# Substitutions in a minibinder against a glyoxalase

The target is a glyoxalase from Pseudomonadota.

Target sequence: MTNPITEQLGDLVIGIDHIAIAVADVDASIAHYSCALGFTLLERSEVSGDHSGMVYAVLKSGSSTVVLVQGTSPESQVSKFIAAFGTGMHHIAFAVKDLDAALSIVKETGGSVDTPVIADNGIRQAFLQRDAASGVRIELIERAEVPFSEKNVEGLFRALEAKDLY

Starting minibinder: GIIKLREVEHDGKKYFIAEVEDEKGNELAIAVVAVKDGKAYVVQVYRKDKELSEEEIEELIEEVEKKVEEKLKQ

The predicted pose of the binder on its target:
């Protein structure tokens, strides 16, 4: 038997940082998560790319973070996702100890990275290629305990928009 | 401040999202408002303007609840 891979992506994973859900109406979903499910609203903002934009909301309960995203026009990458797949989970973000090492392992094991590393305010993150079998995109994120910045969110949005990915 | 209300519904229950602005159009806060028995209750406030005092937030909450209750009578 050949040796198994001695270093795996899972060795770098700390846990789930957040789940992003593409929704039709972010304000209706804010009401649901905050009022019915007891999540705390931590942020509601809008970001724009070159051609479109999205509204996002960050909600937290315990150690769980949910990000709700809605496109501001049919041309938004979020609206394209919904047109292709319906509302639902857009991506899962895994917190990692060392993003550069994590991305290297992904590439060495045959995976693909869809965006450059987006870095701002002590947060570094990138999107992997969406998995055709599950329909879910994985994000890898390395962060200090700081809130998301609009620049981080905008950077990821713009990176997908630039390649017409969703 | 200026209060802009957006009525939303989920699972047959009515809520409001209140966007609170100053007279120049700068966002001050966003409030999530639940409705029960014709009364409005601000459940959460997200402060866009971090310099708002606790007293200003309390006044904002009262204004938002009154504004929603006025809209419910229409």
């Amino acid at each position: 038997m050949t040796n198994p891979i001695t270093e795996q992506l899972g060795d770098l994973v700390i846990g789930i940082d957040h789940i992003a859900i593409a929704v039709a109406d972010v304000d209706a979903s804010i009401a649901h998560y905050s009022c019915a499910l007891g999540f705390t609203l931590l942020e509601r903002s809008e970001v724009s790319g070159d051609h479109s934009g999205m509204v996002y909301a960050v909600l937290k309960s315990g150690s769980s973070t949910v990000v709700l995203v809605q496109g501001t026009s049919p041309e938004s990458q979020v609206s394209k996702f919904i047109a292709a797949f319906g509302t639902g989970m857009h991506h899962i973000a895994f917190a990692v100890k060392d993003l550069d090492a994590a991305l290297s392992i992904v590439k060495e094991t045959g995976g693909s990275v869809d965006t450059p590393v987006i870095a701002d305010n002590g947060i570094r993150q990138a999107f992997l290629q969406r998995d055709a079998a599950s329909g879910v995109r994985i994000e890898l994120i390395e962060r200090a305990e700081v809130p998301f910045s609009e620049k981080n969110v905008e950077g990821l949005f713009r990176a997908l928009e630039a390649k017409d990915l969703y | 401040g200026i209060i802009k209300l957006r009525e939303v519904e989920h699972d047959g229950k009515k809520y409001f999202i209140a966007e609170v602005e100053d007279e120049k159009g700068n966002e001050l806060a966003i409030a999530v408002v639940a409705v029960k028995d014709g009364k409005a209750y601000v459940v959460q406030v997200y402060r866009k303007d971090k310099e708002l005092s606790e007293e200003e937030i309390e006044e904002l909450i009262e204004e938002v609840e009154k504004k929603v209750e006025e809209k419910l009578k229409q």

All structures and binding effects here are model predictions, and experiments might show something different.

## His10Lys

What happens when lysine replaces His10 on the binder's first strand?

Prediction: Predicted affinity decreases, so the starting design remains the parent. Binder His10 hydrogen-bonds to target His32 and rests against it. The mutant cannot be placed reliably, perhaps because flexible, charged lysine reproduces that pairing poorly.

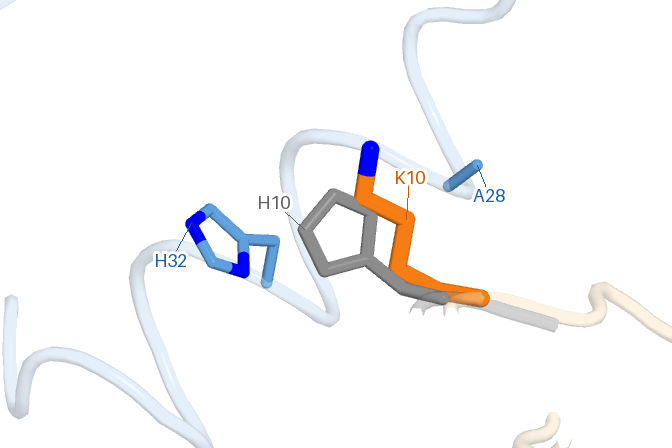
His10Lys near target Ala28 and His32, with the old side chain gray, the new one orange and target residues blue. The close-ups each come from a single predicted structure, whose polar contacts are dashed; the text follows the consensus of the predictions, so the two can differ.

## Gln44Tyr

How does tyrosine fare in place of Gln44 on the binder's fourth strand?

Prediction: The modelled interaction gets weaker, and the parent stays. Glutamine hydrogen-bonds to the backbone of target Phe39 and Leu41. The mutant has no dependable binding geometry, suggesting that a bulky ring cannot stand in for the amide.

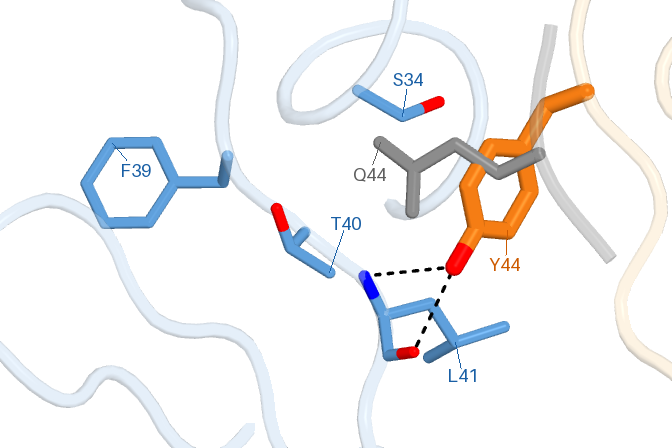
Gln44Tyr beside target Phe39, Thr40 and Leu41.

## His10Asn and Val32Ile

What follows from pairing His10Asn with Val32Ile on the binder's third strand?

Prediction: Predicted affinity increases, and this mutant becomes the parent. Asn10 preserves the hydrogen bond and packing with target His32. Where binder Val32 only grazes the surface, isoleucine settles against target Ile30, Ser34 and Leu41. Its extra carbon plausibly fills a gap, though the two substitutions are not separated here.

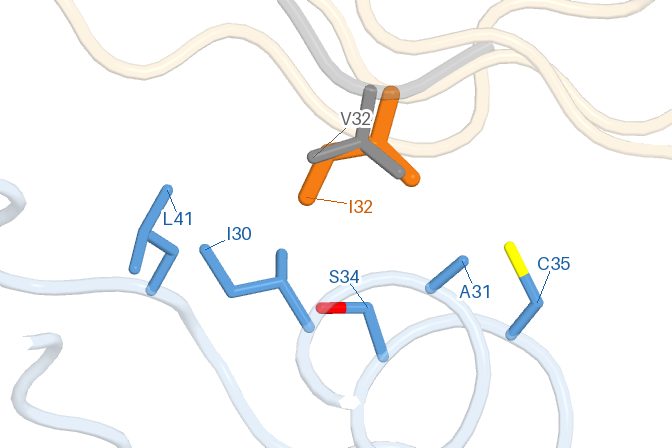
Val32Ile among target Ile30, Ser34 and Leu41.

## Glu56Phe

Does Glu56Phe, in the binder's helix, make a difference?

Prediction: Predicted affinity is higher, and Phe56 is carried forward. Neither side chain has a lasting contact with the target. Elsewhere, binder Gln44 gains packing against target Leu41 and loses its hydrogen bond to the Phe39 backbone. These contacts do not clearly explain the gain.

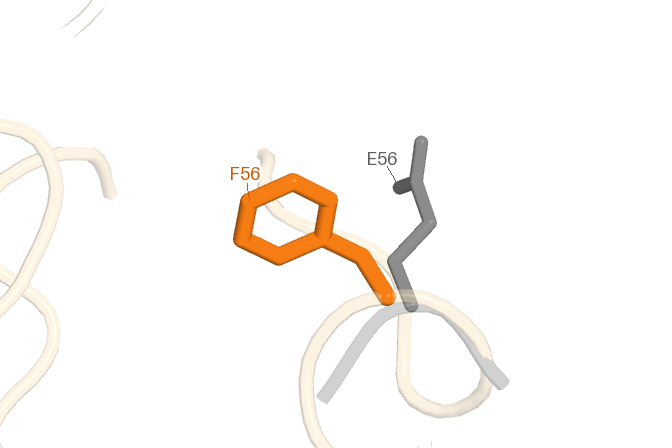
Glu56Phe, with no target residue near enough to draw.

## Asn10His

What if binder position 10 returns to histidine?

Prediction: Predicted affinity is about the same, and the parent keeps Asn10. Both residues touch and hydrogen-bond to target His32. Their equivalence here suggests that Val32Ile supplies the gain in the earlier pair.

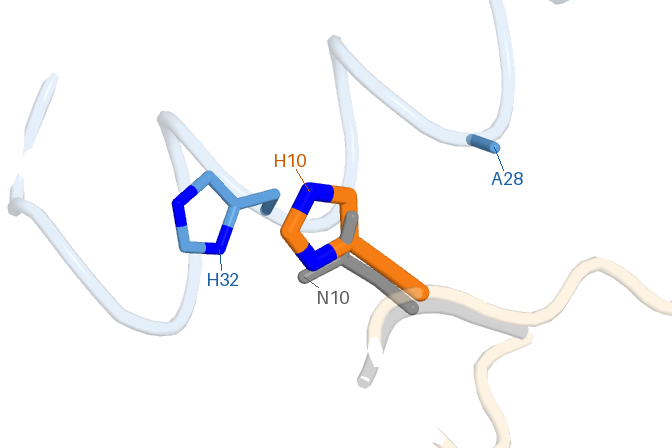
Asn10His next to target Ala28 and His32.

## Ile30Gln and Ala34Ile

How does the binder respond to Ile30Gln and Ala34Ile, both on its third strand?

Prediction: The modelled interaction gets much weaker, and neither is kept. In the parent, binder Ile30 lies against target Arg44, and binder Ala34 against target Cys35. No reliable complex emerges for the mutant. Lost hydrophobic packing, crowding near Cys35, or both could be responsible.

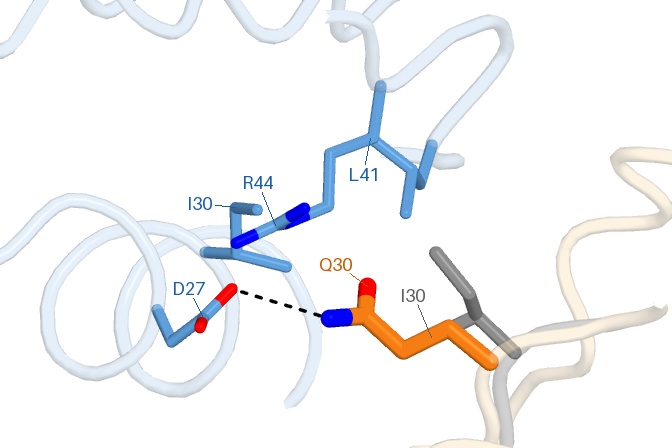
Ile30Gln with target Asp27, Ile30, Leu41 and Arg44.

## Lys48Phe

What does phenylalanine do in place of the binder's loop residue Lys48?

Prediction: Predicted affinity decreases sharply, so the parent stands. Lysine only brushes target Arg44 and Ser45, yet the mutant's placement becomes uncertain. Such light contacts hardly explain so large a loss, although a wholly nonpolar ring may suit these polar neighbours poorly.

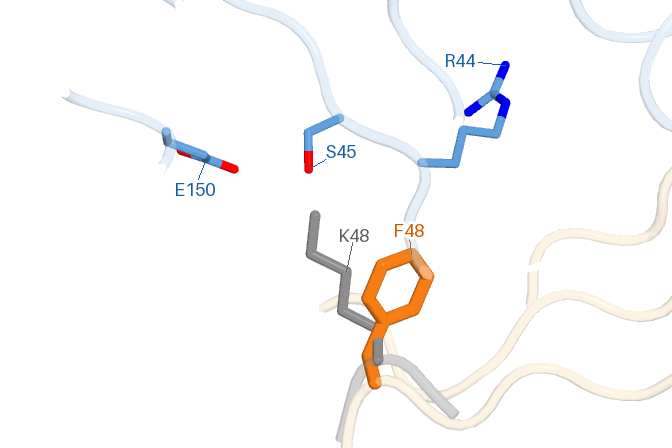
Lys48Phe near target Arg44, Ser45 and Glu150.

## Ile30Glu

What is the effect of a negative charge at binder position 30?

Prediction: Predicted affinity is far lower with Ile30Glu, which is dropped. Isoleucine rests on target Arg44, and although glutamate could in principle pair with arginine, the mutant finds no convincing arrangement. The position probably needs nonpolar surface, and burying a carboxylate is costly.

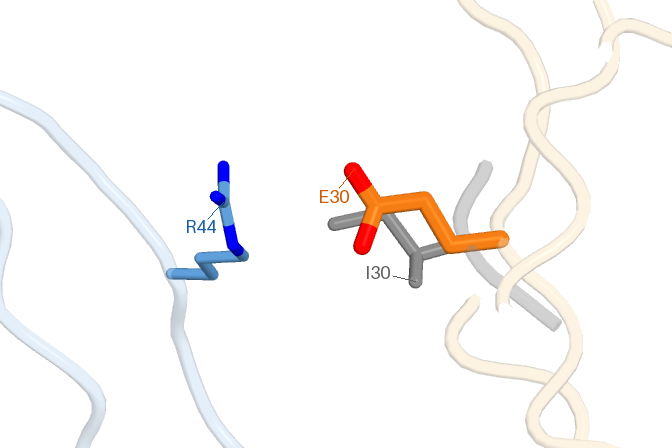
Ile30Glu beside target Arg44.

## Val8Ala and Tyr15Phe

What comes of trimming side chains on the binder's first and second strands with Val8Ala and Tyr15Phe?

Prediction: The modelled interaction gets weaker, and the parent is retained. Val8 touches target Asp27 and Ala28, whereas alanine reaches only Asp27. Phe15 keeps tyrosine's contacts with target Ala31 and Cys35. Binder Arg6 loses its salt bridges to target Asp25 and Asp27 and moves beside the like-charged target Arg44. That shift may account for the loss, but cannot be assigned to either substitution.

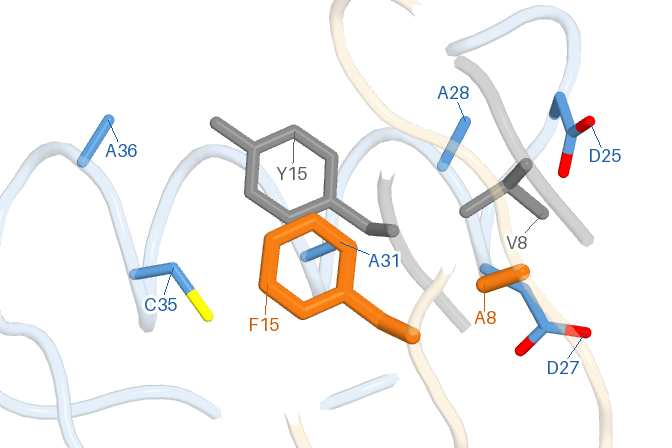
Val8Ala and Tyr15Phe with target Asp27, Ala28, Ala31 and Cys35.

## Ala34Leu and Gln44Asn

What if one binder side chain grows, Ala34Leu, while another shortens, Gln44Asn?

Prediction: Predicted affinity decreases greatly, and both are discarded. Leu34 still touches target Cys35. Asn44 retains contact with target Thr40 but loses glutamine's packing and backbone hydrogen bond at target Leu41. The shorter amide probably cannot reach, though leucine's bulk may also contribute.

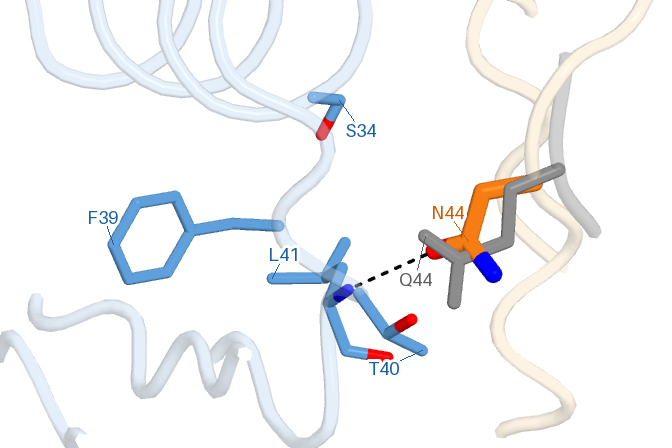
Gln44Asn alongside target Phe39, Thr40 and Leu41.

## Tyr15Asp, Glu19Val and Ile32Leu

How do Tyr15Asp and Glu19Val on the binder's second strand combine with Ile32Leu on its third?

Prediction: Predicted affinity is lower, leaving the parent in place. Asp15 keeps target Cys35 but loses Ala31, and Leu32 keeps target Ile30 and Leu41 but loses Ser34. Val19 gives up glutamate's salt bridge to target Arg44 and makes no stable contact. Any of these losses could matter.

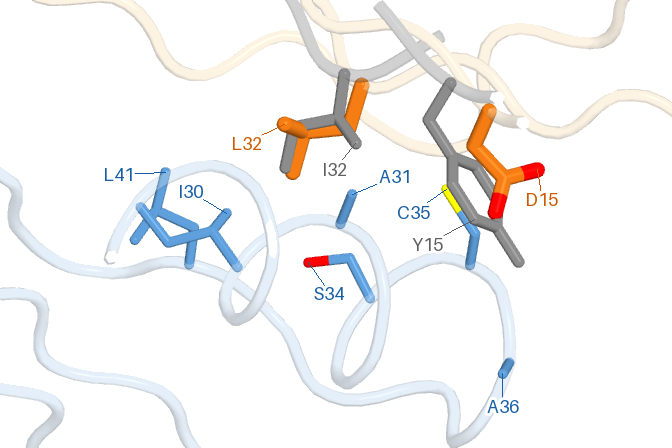
Ile32Leu and Tyr15Asp facing target Ile30, Ala31, Ser34, Cys35 and Leu41.

## Gln44Phe

How does phenylalanine compare with glutamine at binder position 44?

Prediction: The modelled interaction becomes far weaker, so Gln44 stays. Glutamine lies against target Thr40 and Leu41 and hydrogen-bonds to the Leu41 backbone, while the mutant has no trustworthy placement. Together with the tyrosine and asparagine mutants, this suggests a need for an amide with glutamine's reach.

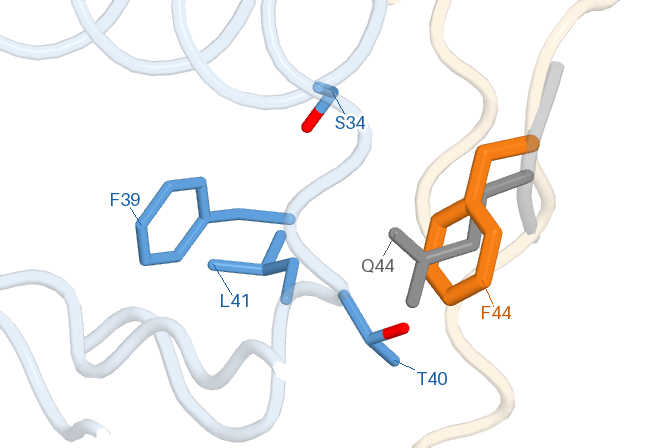
Gln44Phe near target Phe39, Thr40 and Leu41.

## Tyr15Leu

What happens when binder Tyr15 becomes leucine, which is hydrophobic but not aromatic?

Prediction: Predicted affinity decreases, and tyrosine is retained. Leucine touches the same target residues, Ala31 and Cys35, and binder Ile32 adds a contact with Ala31. The contacts alone do not explain the loss, but a flat ring may cover this target helix better.

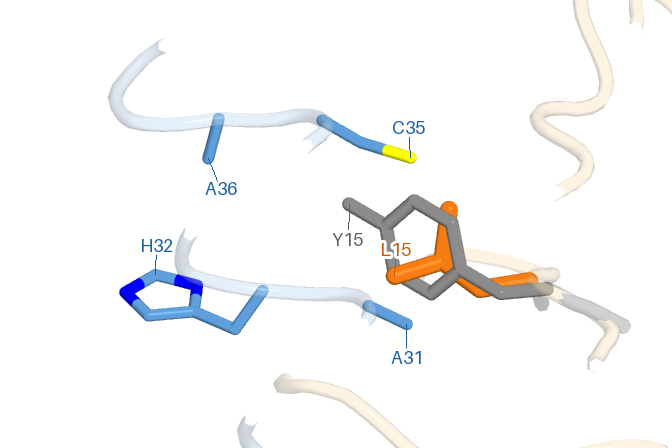
Tyr15Leu with target Ala31, His32, Cys35 and Ala36.

## Asn10Met and Tyr15Pro

What results from putting Asn10Met and Tyr15Pro into the binder together?

Prediction: Predicted affinity is much lower, and the parent is unchanged. Met10 touches target His32, Cys35 and Ala36 but lacks the hydrogen bond to His32. Pro15 holds only target Ala31, and binder Val43 also loses Cys35. Proline has no backbone NH and may distort the strand, although methionine could share the blame.

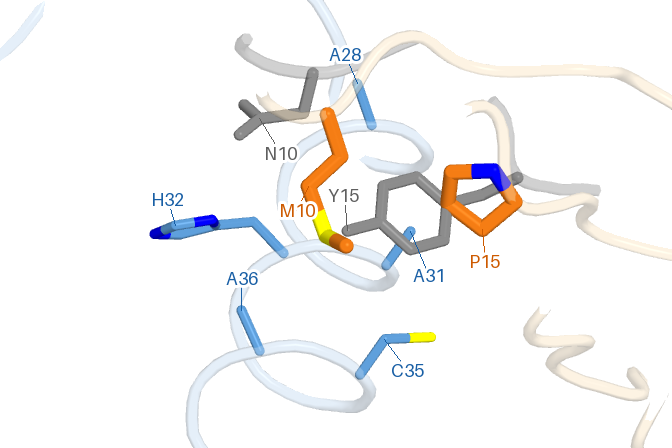
Asn10Met and Tyr15Pro near target Ala31, His32, Cys35 and Ala36.

## Glu19Tyr

What does exchanging binder Glu19 for tyrosine do?

Prediction: The modelled interaction gets stronger, making this mutant the parent. Glutamate forms a salt bridge with target Arg44 but also sits near the negative target Asp27. Tyrosine instead packs against Asp27 and hydrogen-bonds to it. Replacing repulsion with a hydrogen bond apparently outweighs the lost salt bridge. Nearby, binder Val8 and Ile17 lose contact with Asp27, while binder Tyr15 gains target His32 and binder Ile32 gains target Ala31.

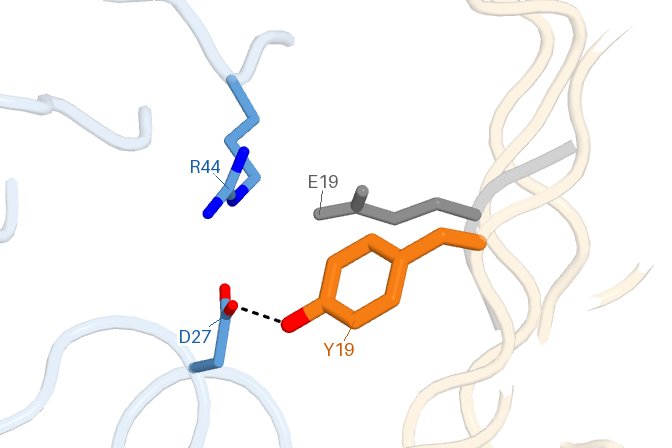
Glu19Tyr with target Asp27 and Arg44.

## Lys24Glu

Does reversing a charge in a binder loop with Lys24Glu matter?

Prediction: Predicted affinity is essentially unchanged, and the parent keeps Lys24. Neither residue steadily touches the target, which is probably why the charge matters little.

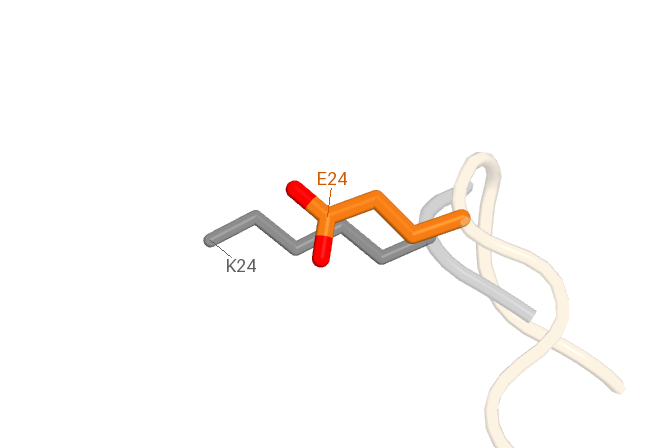
Lys24Glu, with no target residue close enough to show.

## Leu28Lys, Ile30Tyr and Lys48Tyr

How does the binder fare with Leu28Lys and Ile30Tyr on its third strand and Lys48Tyr in a loop?

Prediction: Predicted affinity increases, and all three pass into the parent. Binder Ile30 touches only target Arg44, whereas Tyr30 spreads across target Asp27, Ile30, Leu41 and Arg44 and hydrogen-bonds to Asp27. Tyr48 keeps the hydrogen bond that lysine makes to the Arg44 backbone in the preceding parent and adds one to the side chain. Binder position 28 has no steady target contact either way, and binder Val8 regains Asp27.

Tyrosine offers both a packing surface and a hydroxyl, which may distinguish it from glutamine or glutamate at 30 and phenylalanine at 48. No mutant isolates the contribution of any of the three.

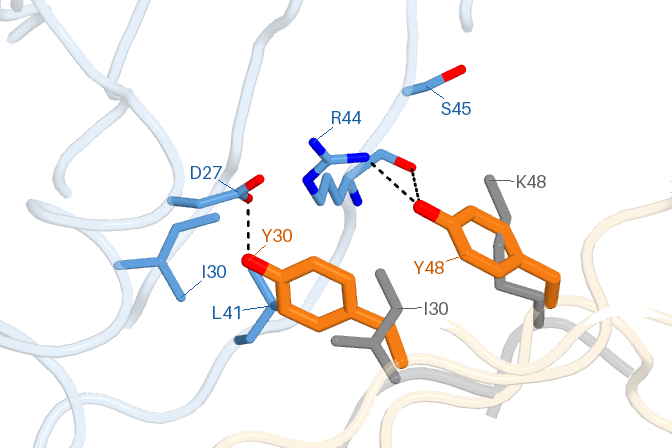
Ile30Tyr and Lys48Tyr among target Asp27, Ile30, Leu41, Arg44 and Ser45.

## Tyr15Lys

What if binder position 15 carries lysine?

Prediction: The modelled interaction gets much weaker, and Tyr15 remains. The ring covers target Ala31, His32 and Cys35, while the lysine mutant cannot be positioned with confidence. A flexible, charged side chain probably suits this largely nonpolar patch poorly.

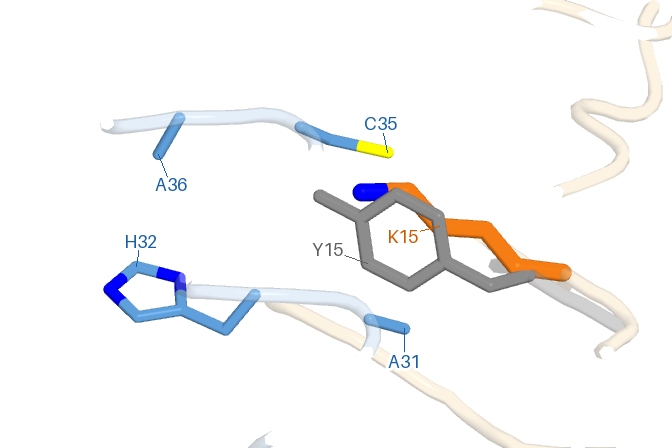
Tyr15Lys beside target Ala31, His32 and Cys35.

## Tyr15Leu in the current parent

How does Tyr15Leu behave now that the binder has tyrosines at 19, 30 and 48?

Prediction: Predicted affinity is again lower, and the parent stands. Leucine keeps target Ala31 and Cys35 but misses His32. Binder Val8 loses target Asp27, binder Ala34 loses target Cys35, and binder Tyr48 loses its bond to the target Arg44 backbone. The ring may therefore help seat the whole sheet.

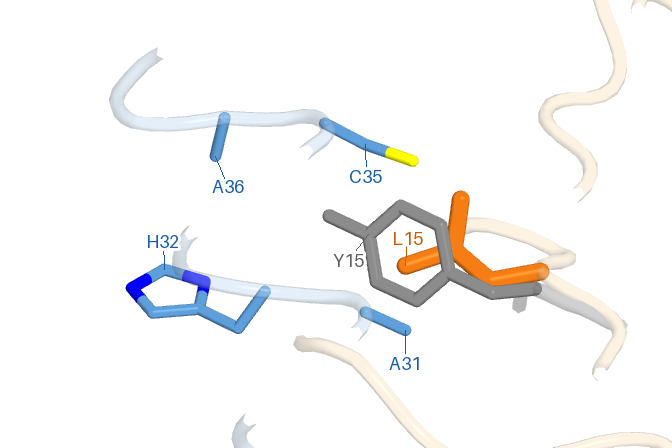
Tyr15Leu near target Ala31, His32 and Cys35.

## The resulting design

The best design overall carries His10Asn, Glu19Tyr, Leu28Lys, Ile30Tyr, Val32Ile, Lys48Tyr and Glu56Phe. Its predicted affinity is far higher than the starting design's, and its interface is modelled with confidence.

Final sequence: GIIKLREVENDGKKYFIAYVEDEKGNEKAYAIVAVKDGKAYVVQVYRYDKELSEEFIEELIEEVEKKVEEKLKQ

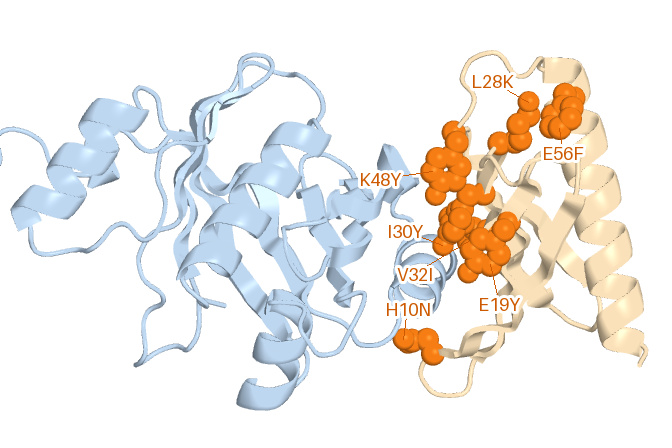
The whole final complex, with the target pale blue, the binder pale orange and side chains that differ from the start as orange spheres.

## What this target wants from a binder

Along the target helix, the predictions favor close packing: binder Tyr15 over Ala31, His32 and Cys35, and binder Ile32 between that helix and target Leu41. Binder Val8, Ala34 and Val43 complete this surface, and either asparagine or histidine at binder position 10 can hydrogen-bond to target His32.

Around that patch, they favor well-placed polar groups. Binder Gln44 reaches the target Leu41 backbone, with binder Tyr46 packed along the same target strand, and binder Arg6 pairs with target Asp25 and Asp27. Binder tyrosines 19 and 30 hydrogen-bond to Asp27 and Tyr48 to target Arg44, though Tyr30 and Tyr48 are supported only as part of a combination.

The predictions argue against replacing binder Tyr15 or Gln44, and against glutamate at 30 or phenylalanine at 48. Larger side chains at binder position 34 are also suspect, although they appear only alongside other substitutions.